# Fitting a minibinder to a Tprkb-like protein

The binder covered a largely helical surface of the EKC/KEOPS complex subunit Tprkb-like from Homosclerophorida, where nonpolar patches lay among polar and charged side chains. It was a 67-residue minibinder with two helices joined by an acidic loop. All structures and binding outcomes here were computed, not measured.

Target: MRLRPAMDERYGLFALDLFPSVYTGMALFTQVTNASELRSLIMEGALSAALLRPQLVLDPFQLLASANKAVHGLMNESMKTKTVHTEIIFNLSPSNNISESFKKFGISDDSQEVLLAVIDDRNATSLRAACDQVKGKLVHLDSLTDLADVPLVKNLYKVPQDELAISSLLYAVVSRMATKEAMK

Starting binder: MTEEEQKEIRKELKKVLQNFLKQLRKLIKRFDGDGDDDDDPITEEEFEEKAELLLEMFILIIRYIMR

Structure prediction before any mutation:
């Protein structure tokens, strides 16, 4: 009997609360040298993943909430974008403008930090494949705390500057992104 | 958990609930056709989907705060 290798603890694999058999795989990279190549692979369809600026993500929960909403849209045939991974980027954004959402939250050709997310199975099959394409240093997801640009997050999500401990900020951000359709 | 931590959790729960109720009220207005000029009206099927998602996202946030 062949046992499956233990997943590196630096990866994150989180079951979706709304869809318990579906997972979001997450990996954080620094010192990335091939962001331009990664973006080309996405456009060619050779890589299926969300590639995000970690400076705008306070905690994996923020991304997981976006992923739950994306898969909900997929299952109800109500997505605003073409793929579940582009939908994650769109749902993370406080804007209802798709192009603005991709520009603000997606990586650029010169990005050196990349937060990678995939919709995955319980074995992290897609996460492992996507991570193999990244030329950079895999770091623990706890490093999001160090990379997050809190003032920028407050400005983007329109959270008052005098508000709050970081945990209170996270809840405010997730509430705003989760309900943005009602706000338009 | 300390008394101060419990008080802060209750404060956060109240904020999330207040936002949920605000968004649900807006959604009901769109379904009834009473929404603002900027809000498109929605069908019964669209309301059901959006309301279900709103509720599930609210529960997800509450569970995270209480973890």
């Amino acid at each position: 009997m062949r046992l499956r290798p233990a997943m590196d603890e630096r990866y994150g694999l989180f079951a979706l609360d709304l869809f318990p058999s579906v997972y979001t795989g997450m990996a954080l990279f620094t010192q990335v040298t091939n962001a331009s190549e990664l973006r080309s692979l996405i456009m060619e369809g050779a890589l299926s993943a969300a590639l995000l600026r970690p400076q705008l993500v306070l905690d994996p929960f923020q991304l997981l909430a976006s992923a739950n909403k994306a898969v909900h849209g997929l299952m109800n045939e109500s997505m605003k974008t073409k793929t579940v991974h582009t939908e994650i980027i769109f749902n993370l954004s406080p804007s209802n403008n798709i192009s603005e959402s991709f520009k603000k939250f997606g990586i650029s050709d010169d990005s050196q930090e990349v937060l990678l997310a995939v919709i995955d199975d319980r074995n992290a099959t897609s996460l492992r494949a996507a991570c193999d394409q990244v030329k950079g240093k895999l770091v623990h997801l706890d490093s999001l705390t160090d990379l997050a640009d809190v003032p920028l997050v407050k400005n983007l999500y329109k959270v008052p500057q005098d508000e709050l401990a970081i945990s209170s900020l996270l809840y405010a951000v997730v509430s705003r992104m989760a309900t943005k359709e009602a706000m338009k | 958990m300390t008394e101060e931590e419990q008080k802060e959790i209750r404060k956060e729960l109240k904020k999330v609930l207040q936002n949920f109720l605000k968004q649900l009220r807006k959604l009901i207005k769109r379904f009834d056709g009473d929404g603002d000029d900027d809000d498109d009206p929605i069908t019964e099927e669209e309301f059901e989907e959006k309301a279900e998602l709103l509720l599930e996202m609210f529960i997800l946030i509450i569970r995270y705060i209480m973890r």

Replacements always refer to the binder, and each round began from the best design so far.

## Round 1

Versus the starting design, the E49W, M57W, L60M variant was predicted to be a much weaker binder. All three sites lay on helix 2. E49 had hydrogen-bonded to the target's S78, M57 had rested on its A65 and A178, and L60 on its D17, F61 and N68. Two bulky tryptophans may have crowded this face, but the variant could not be placed reliably, so its contacts were unknown.

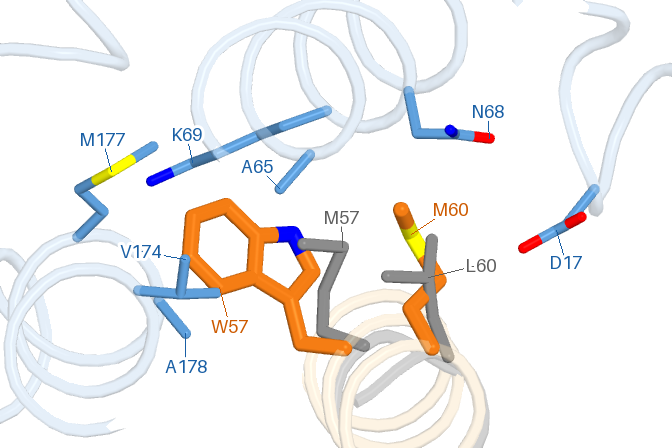
L60M and M57W near the target's D17, A65, N68 and A178, with old side chains gray, new ones orange and target residues blue. The close-ups each come from a single predicted structure, whose polar contacts are dashed; some don't hold up in repeat predictions, and the text doesn't count them.

## Round 2

As for E8L, L60K and I61A, the binder ended up with far worse predicted binding. E8, on helix 1, had only grazed the target, but L60 and I61 had both leaned on the target's F61. Putting a charge beside that ring while shortening the neighboring side chain plausibly spoiled a hydrophobic patch, although no dependable pose emerged to confirm it.

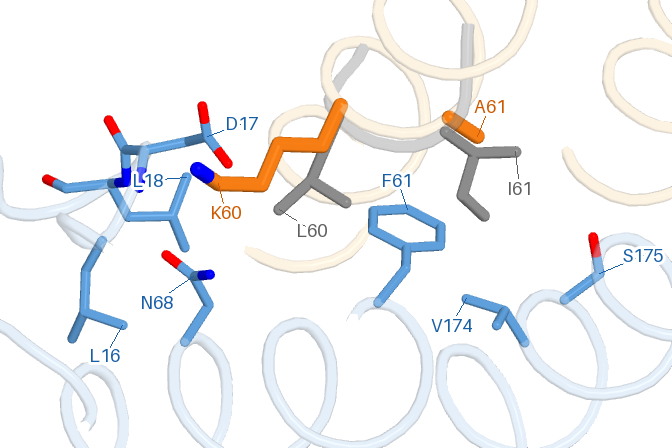
L60K and I61A, laid onto the earlier design's pose, near the target's D17, F61, N68 and V174.

## Round 3

Calculations indicated that L53M, L60F and Y64W strongly disfavored complex formation. On helix 2, L53 had lain against the target's K69 and H72, while L60 and Y64 shared its F61. The larger rings may not have fitted together there, but the binding geometry was too uncertain to tell.

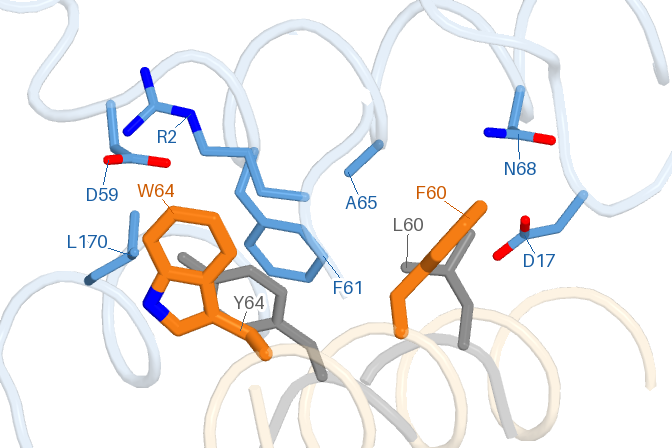
Y64W and L60F near the target's D59, F61, N68 and L170.

## Round 4

Together, V16E, R30K and E52L were expected to weaken the complex greatly. On helix 1, E16 gained a hydrogen bond to the target's S175, and K30, like the arginine before it, only brushed the target. On helix 2, leucine could not keep E52's hydrogen bond to the target's H72. That loss may have mattered, as may the cost of drawing E16 away from water.

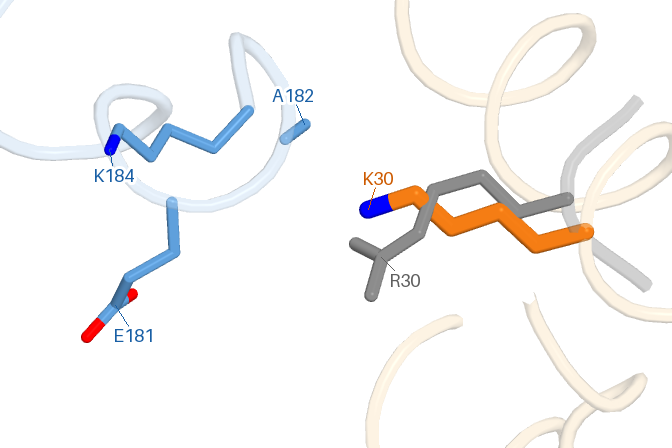
R30K near the target's E181, A182 and K184.

## Round 5

For E12W, E56F and I65Q, the model expected binding to fall sharply. E12 had hydrogen-bonded to the target's S168, E56 had touched its L18, and both E12 and I65 had rested on its Y171. Glutamine offers a ring less nonpolar surface than isoleucine does, but without a trustworthy pose the cause stayed open.

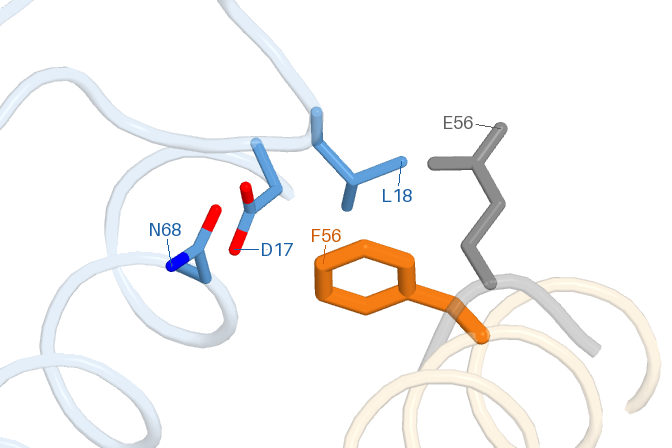
E56F near the target's D17, L18 and N68.

## Round 6

The R30Q, D38F, D39K variant brought a large predicted loss of affinity. Q30 remained at the fringe, F38 in the loop grazed the target's K184, and K39 lost the aspartate's faint contact with that lysine. Elsewhere, the binder's E12 stopped packing against the target's S168. Removing negative charge near a lysine might have hurt, but such small contact changes hardly explained the drop.

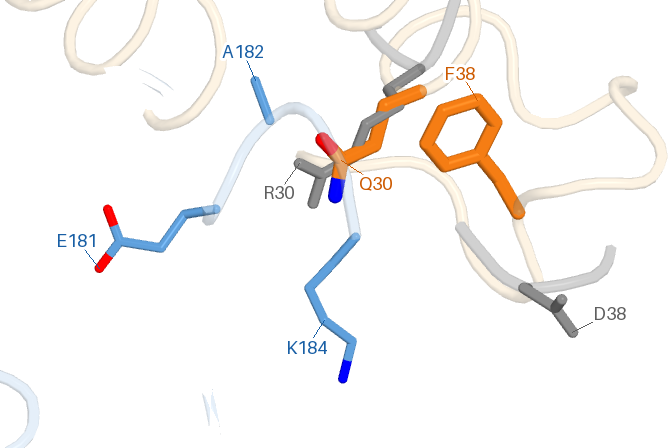
R30Q and D38F near the target's E181, A182 and K184.

## Round 7

Versus the best design so far, the L54D, E56D, M57A variant probably bound far more weakly. L54 had rested on the target's T179, E56 on its L18, and M57 on its A65 and A178. Aspartate and alanine offer little reach for such packing, and aspartate is also a poor helix former. Either effect could have contributed, though the modelled placement was unreliable.

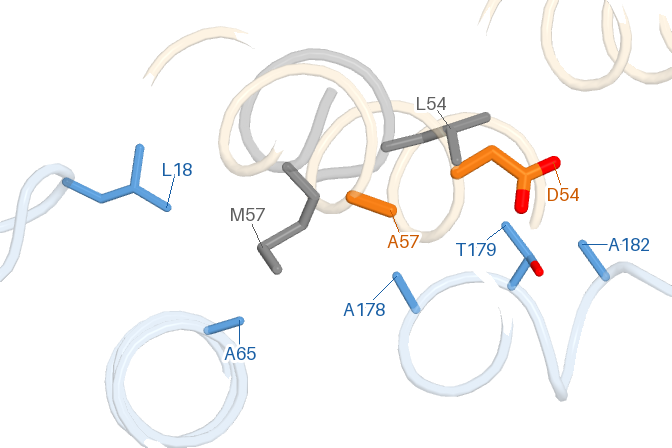
M57A and L54D near the target's A65, A178, T179 and A182.

## Round 8

As for E49I, L55I and Y64H, the binder ended up binding better in the prediction. I49 stayed against the target's N76 but gave up the hydrogen bond to its S78. Position 55 made no lasting target contact before or after.

Y64 had hydrogen-bonded to the target's D59 and touched its F61, L170 and Y171. H64 let go of D59 and L170, kept both aromatic partners, and hydrogen-bonded to Y171. A compact ring that can both pack and hydrogen-bond may suit this site, although its contribution was not isolated. All three replacements were carried forward.

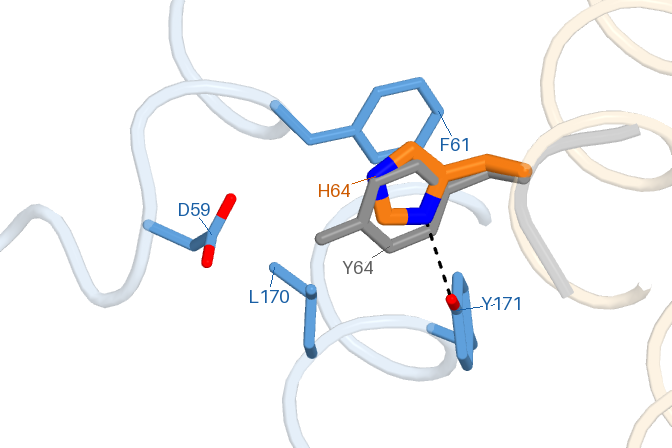
Y64H near the target's D59, F61, L170 and Y171.

## Round 9

Calculations indicated that E12H, Q23A and K50Q favored complex formation. H12 traded a hydrogen bond to the target's S168 for broader packing on its S167, S168 and Y171. A23 kept the target's T179 and M183 as partners, while losing A182 and a bond to the M183 backbone. Q50 removed a positive charge near the target's K80, probably easing repulsion.

Helix 1 also gained contacts, from K15 to the target's E163 and from N19 and F20 to its S175, although H64 lost a backbone hydrogen bond with the target's Y171. The small alanine may have let the helix settle closer. All three replacements were kept in the new best design so far.

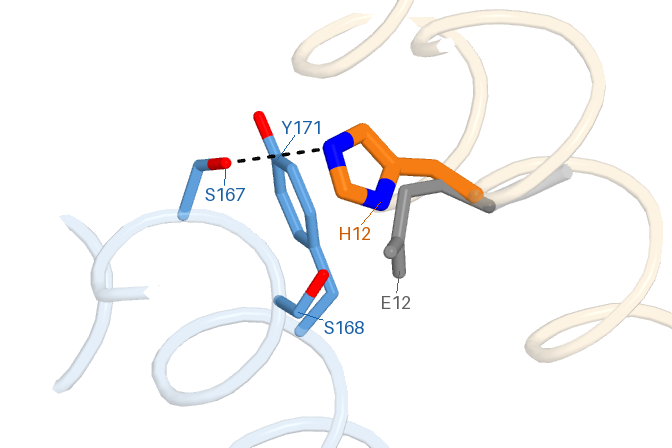
E12H near the target's S167, S168 and Y171.

## Round 10

Together, A23I, D40W and H64V were expected to weaken the complex severely. A23 had sat against the target's T179 and M183, and D40 in the loop against its K184. Tryptophan removed the charge complementing that lysine, and valine could not reproduce H64's side-chain hydrogen bond to the target's Y171. No credible pose was available to separate these effects.

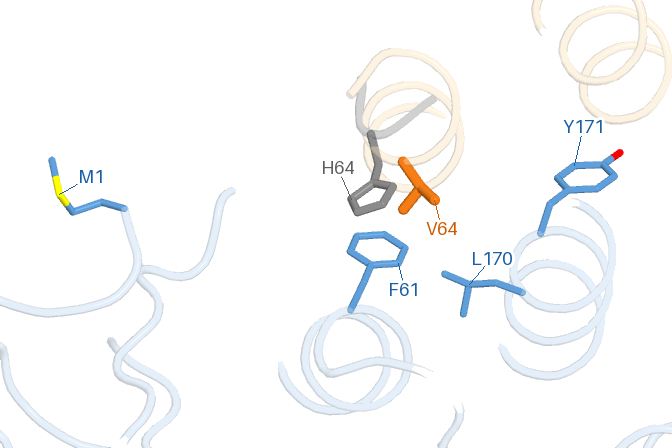
H64V near the target's F61, L170 and Y171.

## Round 11

For F20Q, I49L and H64V, the model expected a steep fall in binding. Q20 lost all of phenylalanine's packing on the target's S175, A178 and T179. V64 kept the target's F61 but lost its Y171, while L49 still touched its N76. The binder's N19 made new hydrogen bonds to the target's S175 and T179, which apparently did not make up for the missing rings.

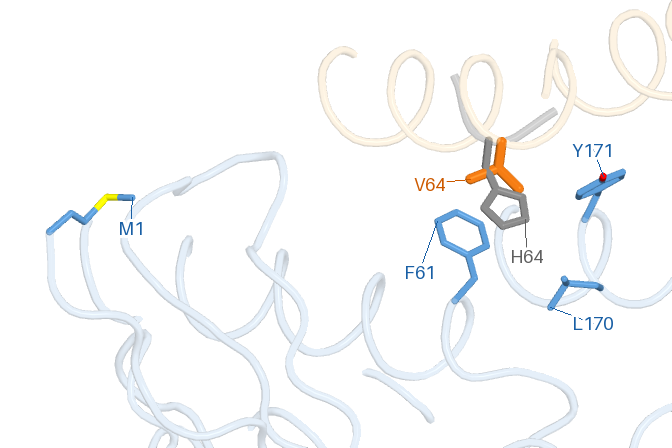
H64V beside the target's M1, F61, L170 and Y171.

## Round 12

The K22M, K26Y, H64I variant showed a large predicted affinity loss. On helix 1, M22 still touched the target's M183, while Y26 shifted from it to A182 and K184. I64 packed on the target's F61 and Y171 but lacked histidine's hydrogen bond. Together with the valine variants, this suggested that nonpolar packing alone was insufficient at position 64, though other replacements accompanied each test.

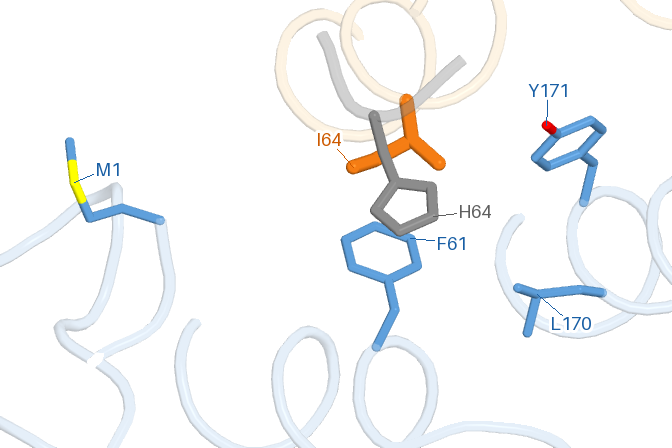
H64I near the target's F61, L170 and Y171.

## Round 13

Versus the best design so far, the D40T, E56S, I61V variant was probably an equally good binder. T40 lost contact with the target's K184, and S56 still reached its L18. V61 retained the target's Y171 but no longer packed on its F61 or V174. These positions seemed to tolerate modest changes, but the replacements were not carried forward.

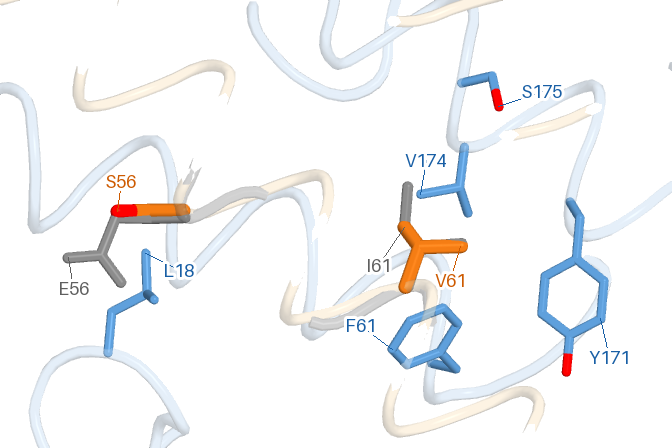
I61V and E56S near the target's L18, F61, Y171 and V174.

## Round 14

As for K22W, R30L and L60A, predicted binding ended up far worse. W22 added contact with the target's A182. However, R30 had by now been hydrogen-bonding to the backbone of the target's E181 and A182, which a leucine side chain cannot do. A60 kept only the target's D17, losing L18, F61 and N68. Anchors on both binder helices had thus been stripped back, a likely reason for the decline.

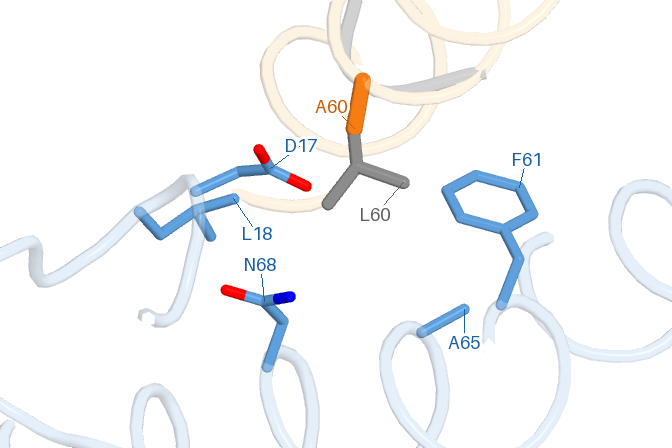
L60A near the target's D17, L18, F61 and N68.

## Round 15

Calculations indicated that A23M, E52T and M57I heavily disfavored complex formation. M23 kept alanine's partners, but the shorter T52 lost the hydrogen bond to the target's H72, and the branched I57 reached its A178 but not A65. The binder's N19 and F20 also lost packing on the target's S175, perhaps because bulk at position 23 displaced helix 1.

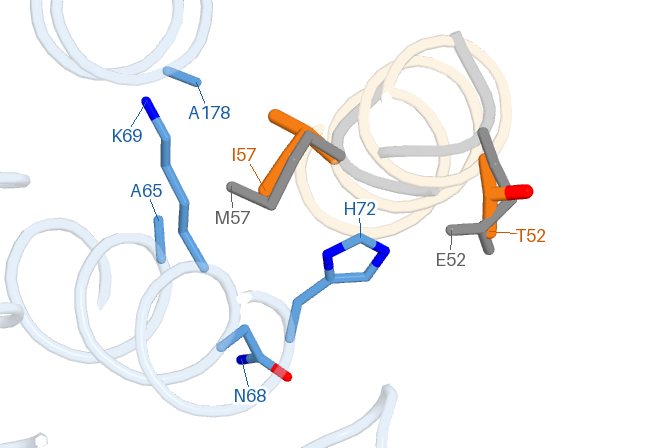
M57I and E52T near the target's A65, H72 and A178.

## Round 16

Together, V16I, A23V and M57Y were expected to weaken the complex substantially. I16 packed on the target's Y171, and V23 kept alanine's partners. Y57 retained methionine's contacts, added the target's K69 and hydrogen-bonded to its A65 backbone. Yet the binder's K15, N19 and F20 each lost packing, suggesting that the larger side chains gained local contacts at the expense of the overall fit.

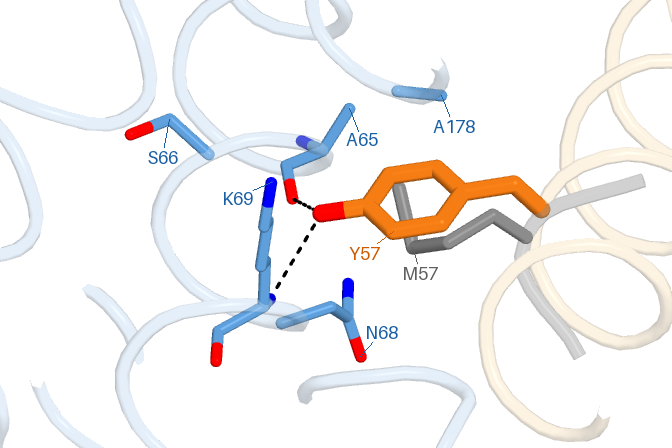
M57Y near the target's A65, K69 and A178.

## What this target wants from a binder

The best design overall came from round 9 and carried E12H, Q23A, E49I, K50Q, L55I and Y64H. Its interface was confidently modelled, and its predicted binding was far better than the starting design's.

Final binder: MTEEEQKEIRKHLKKVLQNFLKALRKLIKRFDGDGDDDDDPITEEEFEIQAELLIEMFILIIRHIMR

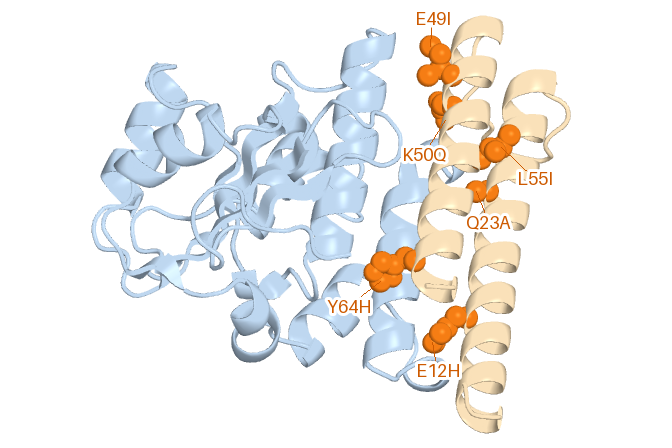
The final complex, with the target pale blue, the binder pale orange and side chains that differ from the start as orange spheres.

Because replacements came in groups, preferences at single positions remained inferences. On helix 2, the predictions favored a nonpolar core: flexible M57 against the target's A65 and A178, medium-sized L60 against its F61, and L53, L54, I61 and I65 around them. Polar partners flanked this core, with E52 bonding to the target's H72 and the small H64 ring to its Y171. An uncharged residue at position 50 appeared to suit the target's nearby K80.

On helix 1, they favored H12 against the target's S167, S168 and Y171, aromatic F20 over its S175, A178 and T179, a small alanine at position 23, and R30 reaching the backbone of its E181 and A182. Modest changes at binder positions 40, 56 and 61 appeared tolerable.

The predictions argued against extra bulk at binder positions 23 and 57, charged or very short side chains at 54, 57 and 60, and the loss of hydrogen-bonding groups at 30, 52 and 64.